# Mutating a minibinder against pyridoxamine 5'-phosphate oxidase

The target was pyridoxamine 5'-phosphate oxidase from Actinomycetes.

Target sequence: MSIPVALSDLAATLERFGSGFLLTTAGERIKVVVVDPVVDGSTLRISDPGGGTRANLAANPVLTLTYAPLTPREHALIVDGTGRVEGSDVLVTPTGAVLHRPASHASGPVPEEGCGQDCRPVGPSNPA

Starting binder, the first template: SEEDEEWIIDFLMIVIDRLKELRGKLSPAQALRVLKKILSSLARRTKSPRMKEFFRAKLREIEEYMREQ

Backbone model:
Amino acid sequence: MSIPVALSDLAATLERFGSGFLLTTAGERIKVVVVDPVVDGSTLRISDPGGGTRANLAANPVLTLTYAPLTPREHALIVDGTGRVEGSDVLVTPTGAVLHRPASHASGPVPEEGCGQDCRPVGPSNPA
Amino acid sequence: SEEDEEWIIDFLMIVIDRLKELRGKLSPAQALRVLKKILSSLARRTKSPRMKEFFRAKLREIEEYMREQ
Repeated sequence: MSIPVALSDLAATLERFGSGFLLTTAGERIKVVVVDPVVDGSTLRISDPGGGTRANLAANPVLTLTYAPLTPREHALIVDGTGRVEGSDVLVTPTGAVLHRPASHASGPVPEEGCGQDCRPVGPSNPA
Repeated sequence: SEEDEEWIIDFLMIVIDRLKELRGKLSPAQALRVLKKILSSLARRTKSPRMKEFFRAKLREIEEYMREQ
């Protein structure tokens, strides 16, 4: 089950998680690195995620951040966006975010909690 | 618990699916290397001895599978 997160709520939502996994790709190069993004207005700043990651983003700016739940009852967080290399750092412009709980832990009807009806397009769009 | 373990496995599958979306294709070998990276990180960072052993057991399974390929 996926619950959309309004980008204006992203900073507060990120406080509920630990480190994230930054996913980048370009051609044959796949990088998955642990990062601790810092929110700066509407962007996320990632300090020195490594040369392979920067090379990936220079060639293909599309990225995903994933956050494992800290406890069994919490959702995972998935943030999609684009990245721009700035020196050793990467600046992320988020384009979408969802809280995701695996279907194996969901039971019965999908609840209408959290984001409300405005967030329905993907996850809890069908409370029936 | 068993629900915790199943739920972590589901998270690993989410990561693999997102990588497929980012590049269109992900070979089994590429997927296994990514899973190893994530499992290693989770094993290092968890404070639960049970979950640490679970992640390590999965790492051994992946490493054995990769050797036989």

Nothing was measured in a laboratory: every structure was predicted, and each effect was judged from the modelled interface.

## Ile14Leu + Val15Phe + Gln30Tyr

This mutant was predicted to bind far worse than the template. Binder Ile14 had rested against target Ile78 and His100, Val15 against target Leu23 and Thr66, and Gln30 against target Ile30. The mutant could not be placed reliably. A bulky ring at position 15 may have crowded the target's strands, but no mutation was tested alone.

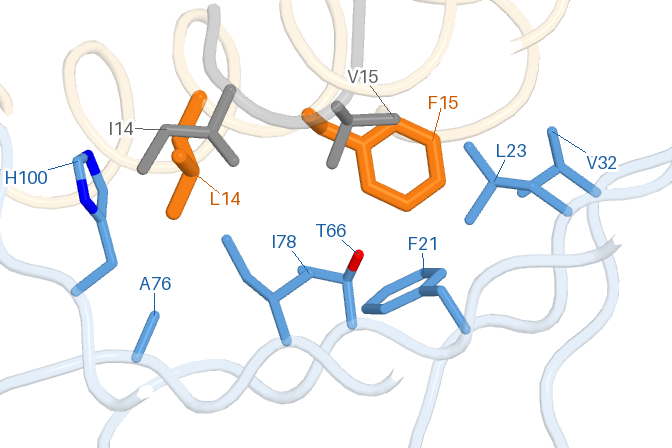
Ile14Leu and Val15Phe (old side chains gray, new ones orange), with target residues in blue, including Leu23, Thr66, Ile78 and His100. Here and below, any dashes link polar atoms that lie close in one sampled model; some don't hold up in repeat predictions, and the text doesn't count them.

## Ile9Met + Leu35Met

Giving the binder these two methionines improved its predicted binding. Neither position, one in each helix, touched the target consistently before or after. The binder shifted, its Arg45 gaining a salt bridge to target Asp36 while its Ile38 left target Val32, so the benefit was probably indirect. This mutant became the template.

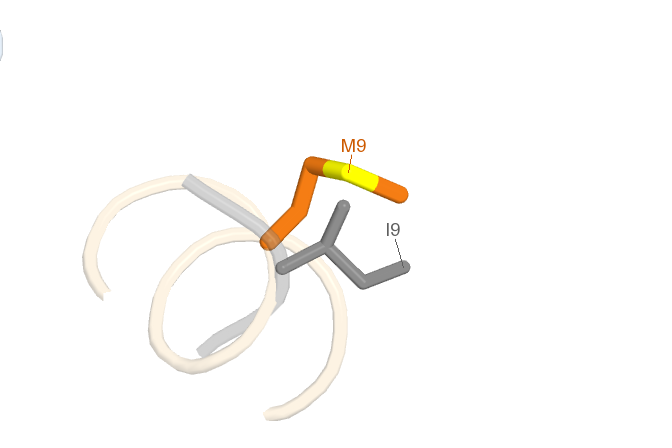
Ile9Met, with no target residue near enough to show.

## Ile14Phe + Arg18Tyr + Arg23Pro

In this mutant, modelled recognition of the target was far poorer, and no dependable pose emerged. Binder Arg18 had formed a salt bridge with target Asp80, and Arg23 a hydrogen bond to the backbone of target Gly27. Tyrosine lacks the charge and proline the donor, while phenylalanine added bulk beside target Ile78. Any of these could have contributed.

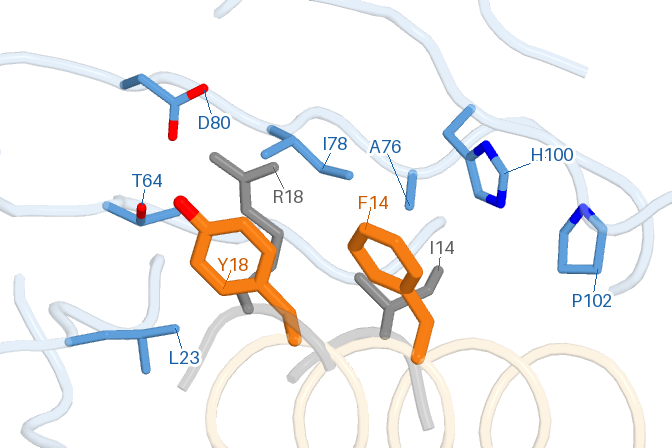
Arg18Tyr and Ile14Phe laid onto the template's pose, near target Thr64, Ile78, Asp80 and His100.

## Leu22Phe

The Leu22Phe mutant was expected to bind worse. Binder Leu22 had lain against target Leu23, Val62 and Leu63. Phenylalanine kept these partners and added target Thr25 and Thr64, but the pose shifted and binder Leu19 lost target Leu23. The larger ring seemingly gained contacts at the expense of neighbouring packing.

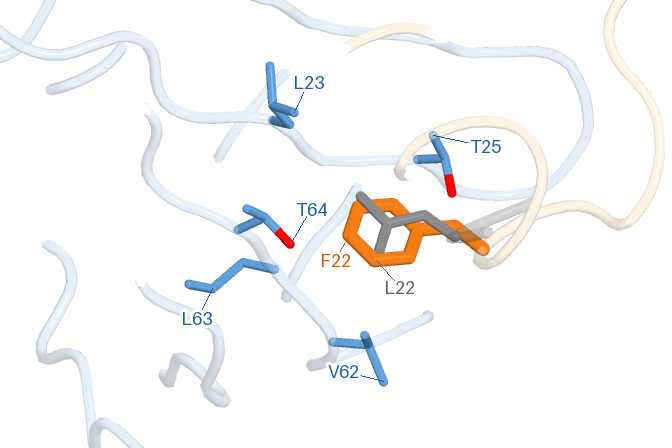
Leu22Phe among target Leu23, Thr25, Val62, Leu63 and Thr64.

## Glu3Val + Asp4Tyr + Gln30Arg

Taking on these mutations left predicted binding about the same. Binder position 3 lost its salt bridge to target Arg73, Tyr4 met target Pro72 more fully than aspartate had, and Arg30 stayed against target Ile30. Gains and losses may have balanced in the shifted pose. The template was kept.

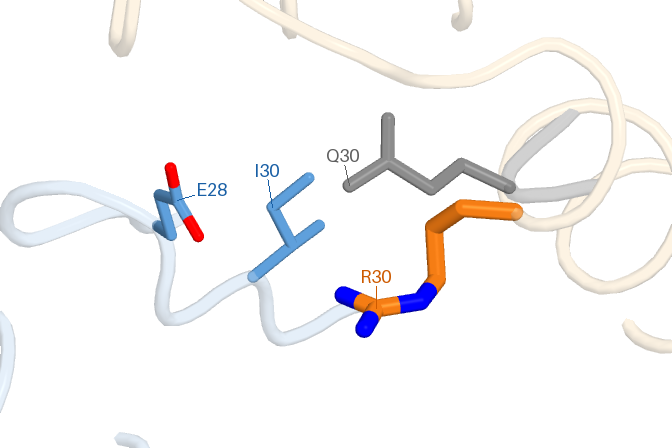
Gln30Arg beside target Glu28 and Ile30.

## Phe11Thr + Arg18Trp

Computed recognition was far poorer in this mutant, which had no trustworthy placement. Binder Phe11 had covered target Phe21, Thr66, Tyr67 and Ala68, a patch probably too broad for threonine. Tryptophan, meanwhile, could not replace the charge pairing of binder Arg18 with target Asp80. The two effects could not be separated.

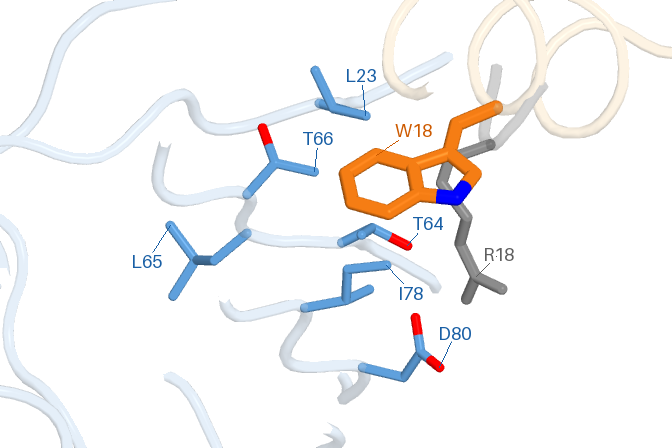
Arg18Trp laid onto the template's pose, near target Thr64, Ile78 and Asp80.

## Ser41Gly

The Ser41Gly mutant was predicted to bind better. Ser41, in the binder's second helix, had pressed on target Phe21, whereas glycine only grazed target Phe21 and Val34. Binder Ile38 regained target Val32, and Trp7 reached target Ala68. Although glycine usually destabilises helices, removing a polar side chain may have let this one settle against a hydrophobic surface. The mutation joined the template.

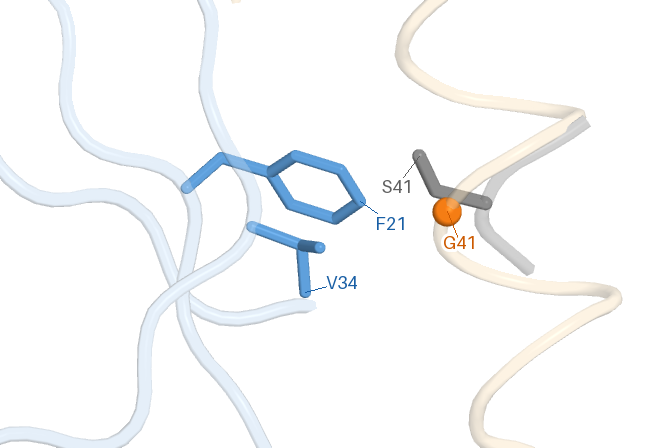
Ser41Gly opposite target Phe21 and Val34.

## Trp7Met + Arg18Gln + Ala31Lys

Together, these mutations brought an improvement in modelled binding. Binder Trp7 had contacted target Ala68, Pro69 and Pro72, with a hydrogen bond to the Pro69 backbone. Flexible methionine instead lay along target Pro69, Thr71 and Pro72. Binder Gln18 kept target Thr64 and Ile78 but lost the Asp80 salt bridge, and position 31 made no lasting contact in either form. These contacts did not readily explain the gain. All three mutations were carried forward.

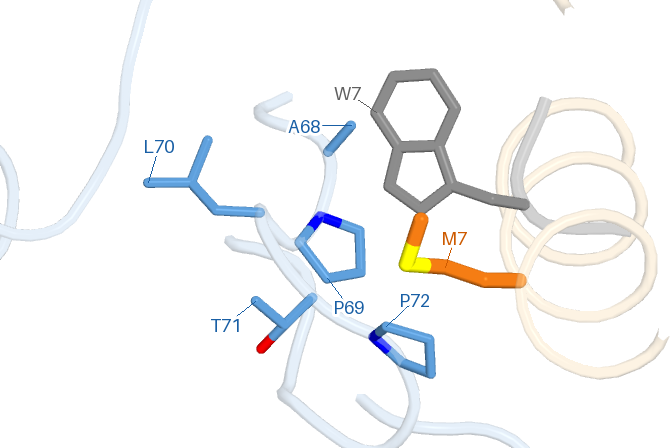
Trp7Met along the target loop from Ala68 to Pro72.

## Glu6Arg

In the Glu6Arg mutant, predicted recognition was intact. Glutamate had only brushed target His105, while the longer arginine leaned on it in a shifted pose. This extra loop contact brought no evident benefit, and the template stood.

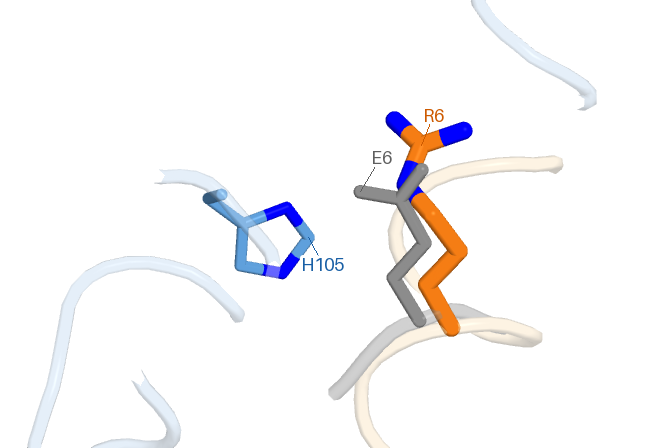
Glu6Arg beside target His105.

## Phe11Leu

The Phe11Leu mutant was computed to bind far worse. Leucine still reached target Phe21 and Ala68, but not Thr66 or Tyr67. Binder Met7 also lost target Pro69, and salt bridges to target Arg73 and Glu28 disappeared. Hydrophobicity alone was apparently insufficient: this patch seemed to need the breadth of an aromatic ring.

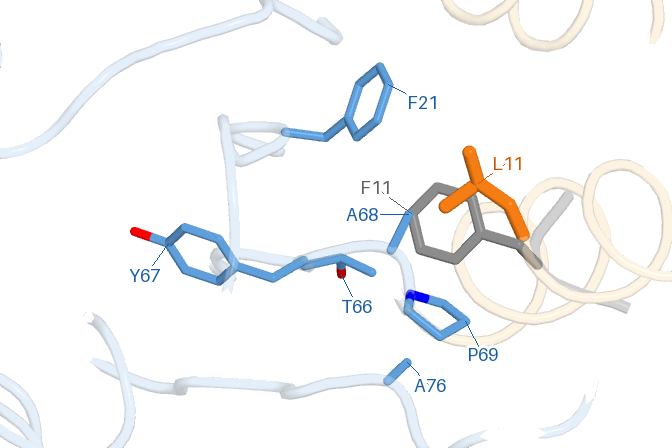
Phe11Leu with target residues including Phe21, Thr66, Tyr67 and Ala68.

## Pro28Arg

Introducing Pro28Arg made little difference to expected binding. Neither side chain at this second-helix position engaged the target steadily, which probably explained the tolerance. Binder Leu22 picked up target Thr25, but the mutation was not retained.

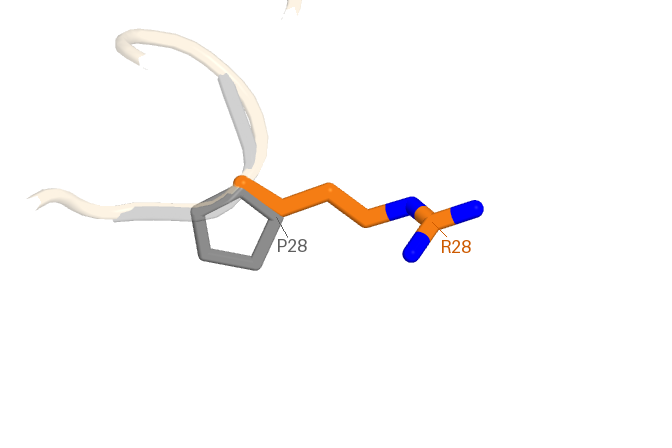
Pro28Arg, with no target residue close enough to draw.

## Leu22Ile

Modelled recognition was preserved in the Leu22Ile mutant. Isoleucine kept target Leu23 and Val62 and exchanged Leu63 for Thr25, while binder Arg23 lost its salt bridge to target Glu28. The site appeared to accept a change in branching more readily than the bulk of phenylalanine. The template kept leucine.

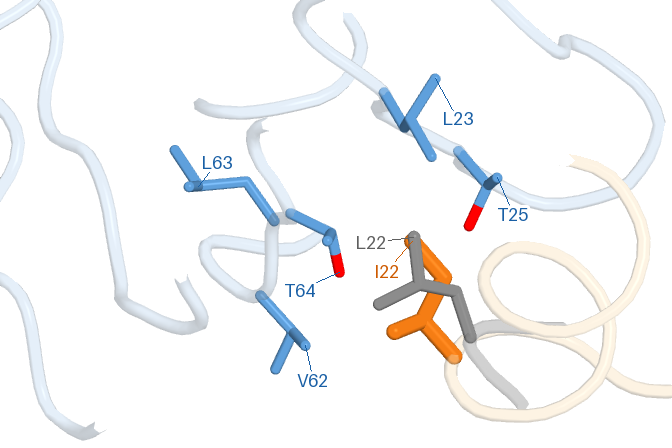
Leu22Ile among target Leu23, Thr25, Val62, Leu63 and Thr64.

## Arg23Leu + Arg45Gln

This mutant was predicted to bind worse. Leucine at binder position 23 still lay against target Thr25 and Ile30, but lost arginine's hydrogen bond to target Gly27 and salt bridge to Glu28. Binder Gln45 hydrogen-bonded to the backbone of target Ser19 but gave up the salt bridge to Asp36. Lost charge pairing at either site, or both, was a plausible cause.

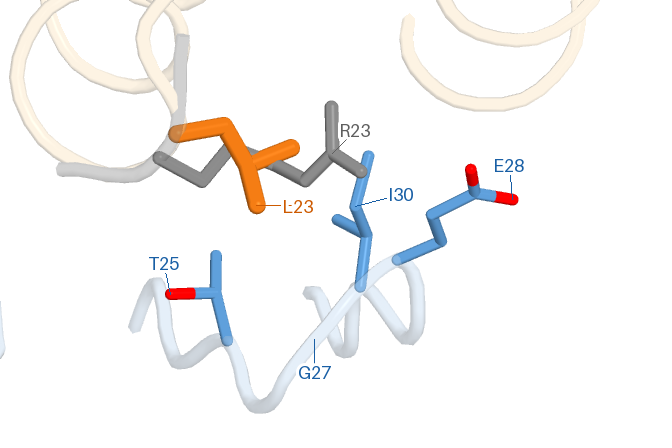
Arg23Leu near target Thr25, Gly27, Glu28 and Ile30.

## Phe11Leu + Gln30Ile

Adopting this pair caused a large loss of computed binding. Binder Leu11 again missed target Thr66 and Tyr67. Isoleucine at binder position 30 lost glutamine's hydrogen bond to target Glu28 and scarcely reached target Ile30. Phe11Leu alone had been so damaging that the effect of Gln30Ile remained unclear.

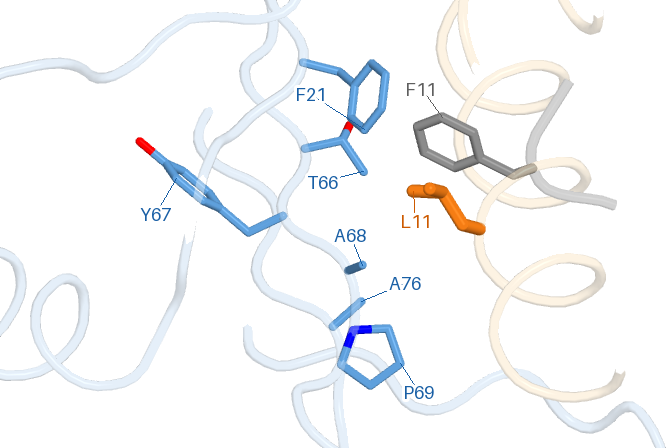
Phe11Leu in the double mutant, near target Phe21, Thr66, Tyr67 and Ala68.

## Phe11Leu + Gln18Trp + Gln30Glu

In this mutant, predicted recognition was far poorer. Binder Trp18 added target His100 to glutamine's partners, Thr64 and Ile78, but Leu11 held only target Phe21 and Ala68. Binder Glu30 lost the hydrogen bond to target Glu28, whose charge it now shared. The missing ring at position 11 was probably enough to explain the result.

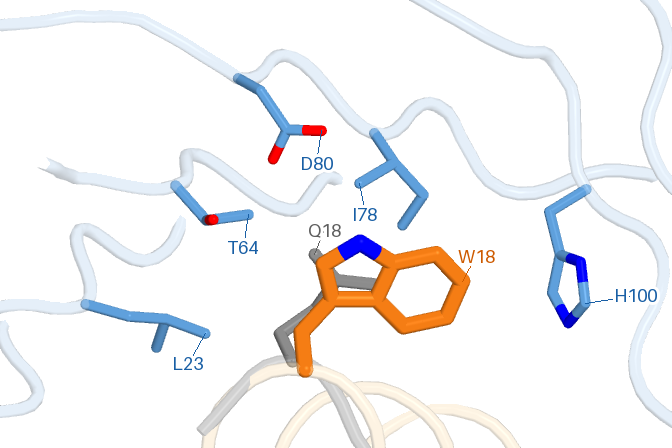
Gln18Trp, with the template laid onto the new pose, near target Thr64, Ile78 and His100.

## Met7Ile + Leu22Val + Arg23Ile

This mutant was expected to bind far worse. Binder Ile7 lost target Thr71, and Val22 withdrew from target Leu23, Val62 and Leu63. Binder Ile23 kept target Thr25 and Ile30 but made no polar bonds to Gly27 or Glu28. All three replacements were shorter and β-branched, so reduced reach and lower helix propensity may both have mattered.

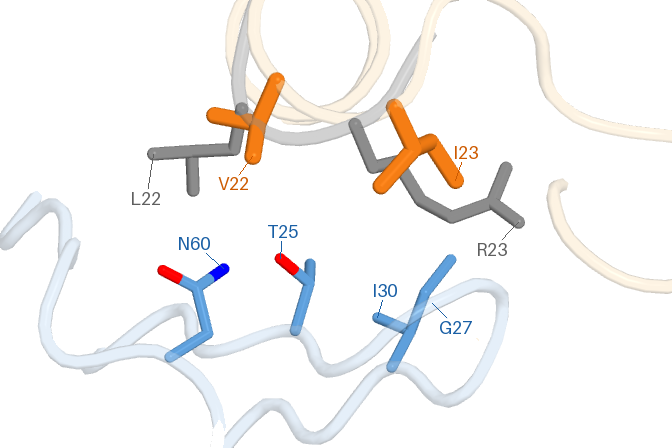
Arg23Ile and Leu22Val, with the template laid onto the new pose, near target Thr25, Gly27, Ile30 and Asn60.

## Glu3Phe + Ile14Trp

With these two aromatic residues, the binder suffered a large loss of modelled binding. Position 3 lost its salt bridge to target Arg73. In a shifted pose, binder Trp14 kept target Ile78 and gained Thr66, but lost His100 and Pro102. Since an earlier mutant had tolerated losing that salt bridge, bulk at position 14 was the likelier, though unproven, cause.

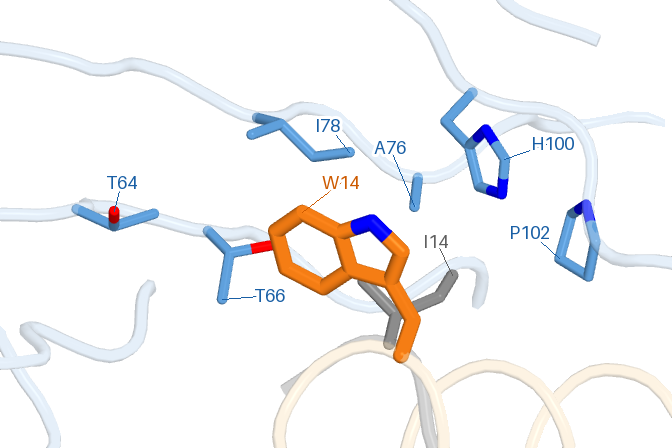
Ile14Trp near target Thr66, Ile78, His100 and Pro102.

## Asp10Asn

In the Asp10Asn mutant, predicted recognition was essentially unchanged. Both side chains rested on target Pro102, suggesting that this contact needed no charge. Binder Glu3 lost its salt bridge to target Arg73 without evident cost. The template was kept.

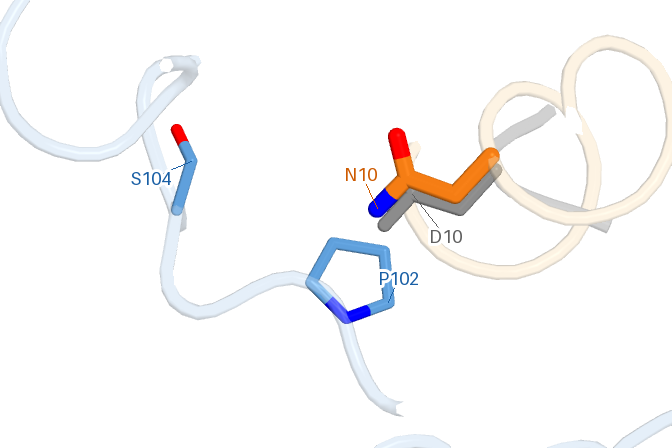
Asp10Asn beside target Pro102 and Ser104.

## Ile9Met + Leu35Met + Ser41Gly + Trp7Met + Arg18Gln + Ala31Lys

The best design carried these six mutations. Its interface was modelled with confidence, and it was predicted to bind far better than the starting binder.

Final sequence: SEEDEEMIMDFLMIVIDQLKELRGKLSPAQKLRVMKKILSGLARRTKSPRMKEFFRAKLREIEEYMREQ

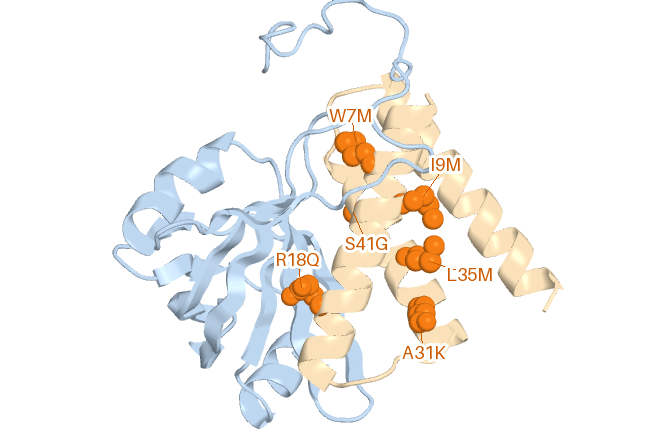
The final complex, with the target pale blue, the binder pale orange and the mutated side chains as orange spheres.

## What the predictions favored

The predictions favored a largely hydrophobic binder face laid across the target's strands. Binder Phe11, spanning target Phe21, Thr66, Tyr67 and Ala68, was the clearest requirement. Binder position 22 suited leucine or isoleucine against target Leu23 and Val62. Aliphatic binder residues Ile14, Val15, Leu19, Val34, Ile38 and Leu42 extended this face, although none was tested alone. Glycine was preferred to serine at binder position 41, opposite target Phe21.

Around this core, the predictions favored keeping binder Arg23 and Arg45, which paired with target Glu28 and Asp36, though their separate contributions were unresolved. Salt bridges to target Arg73 and Asp80 appeared dispensable. Binder Met7, Gln18 and Lys31 were supported only as a group, as were Met9 and Met35.

The binder changes most clearly disfavored were shrinking Phe11 and enlarging Leu22 to phenylalanine. Aromatic residues at positions 14, 15 and 18 also warranted caution, since they appeared only in mutants predicted to bind far worse, albeit always alongside other mutations.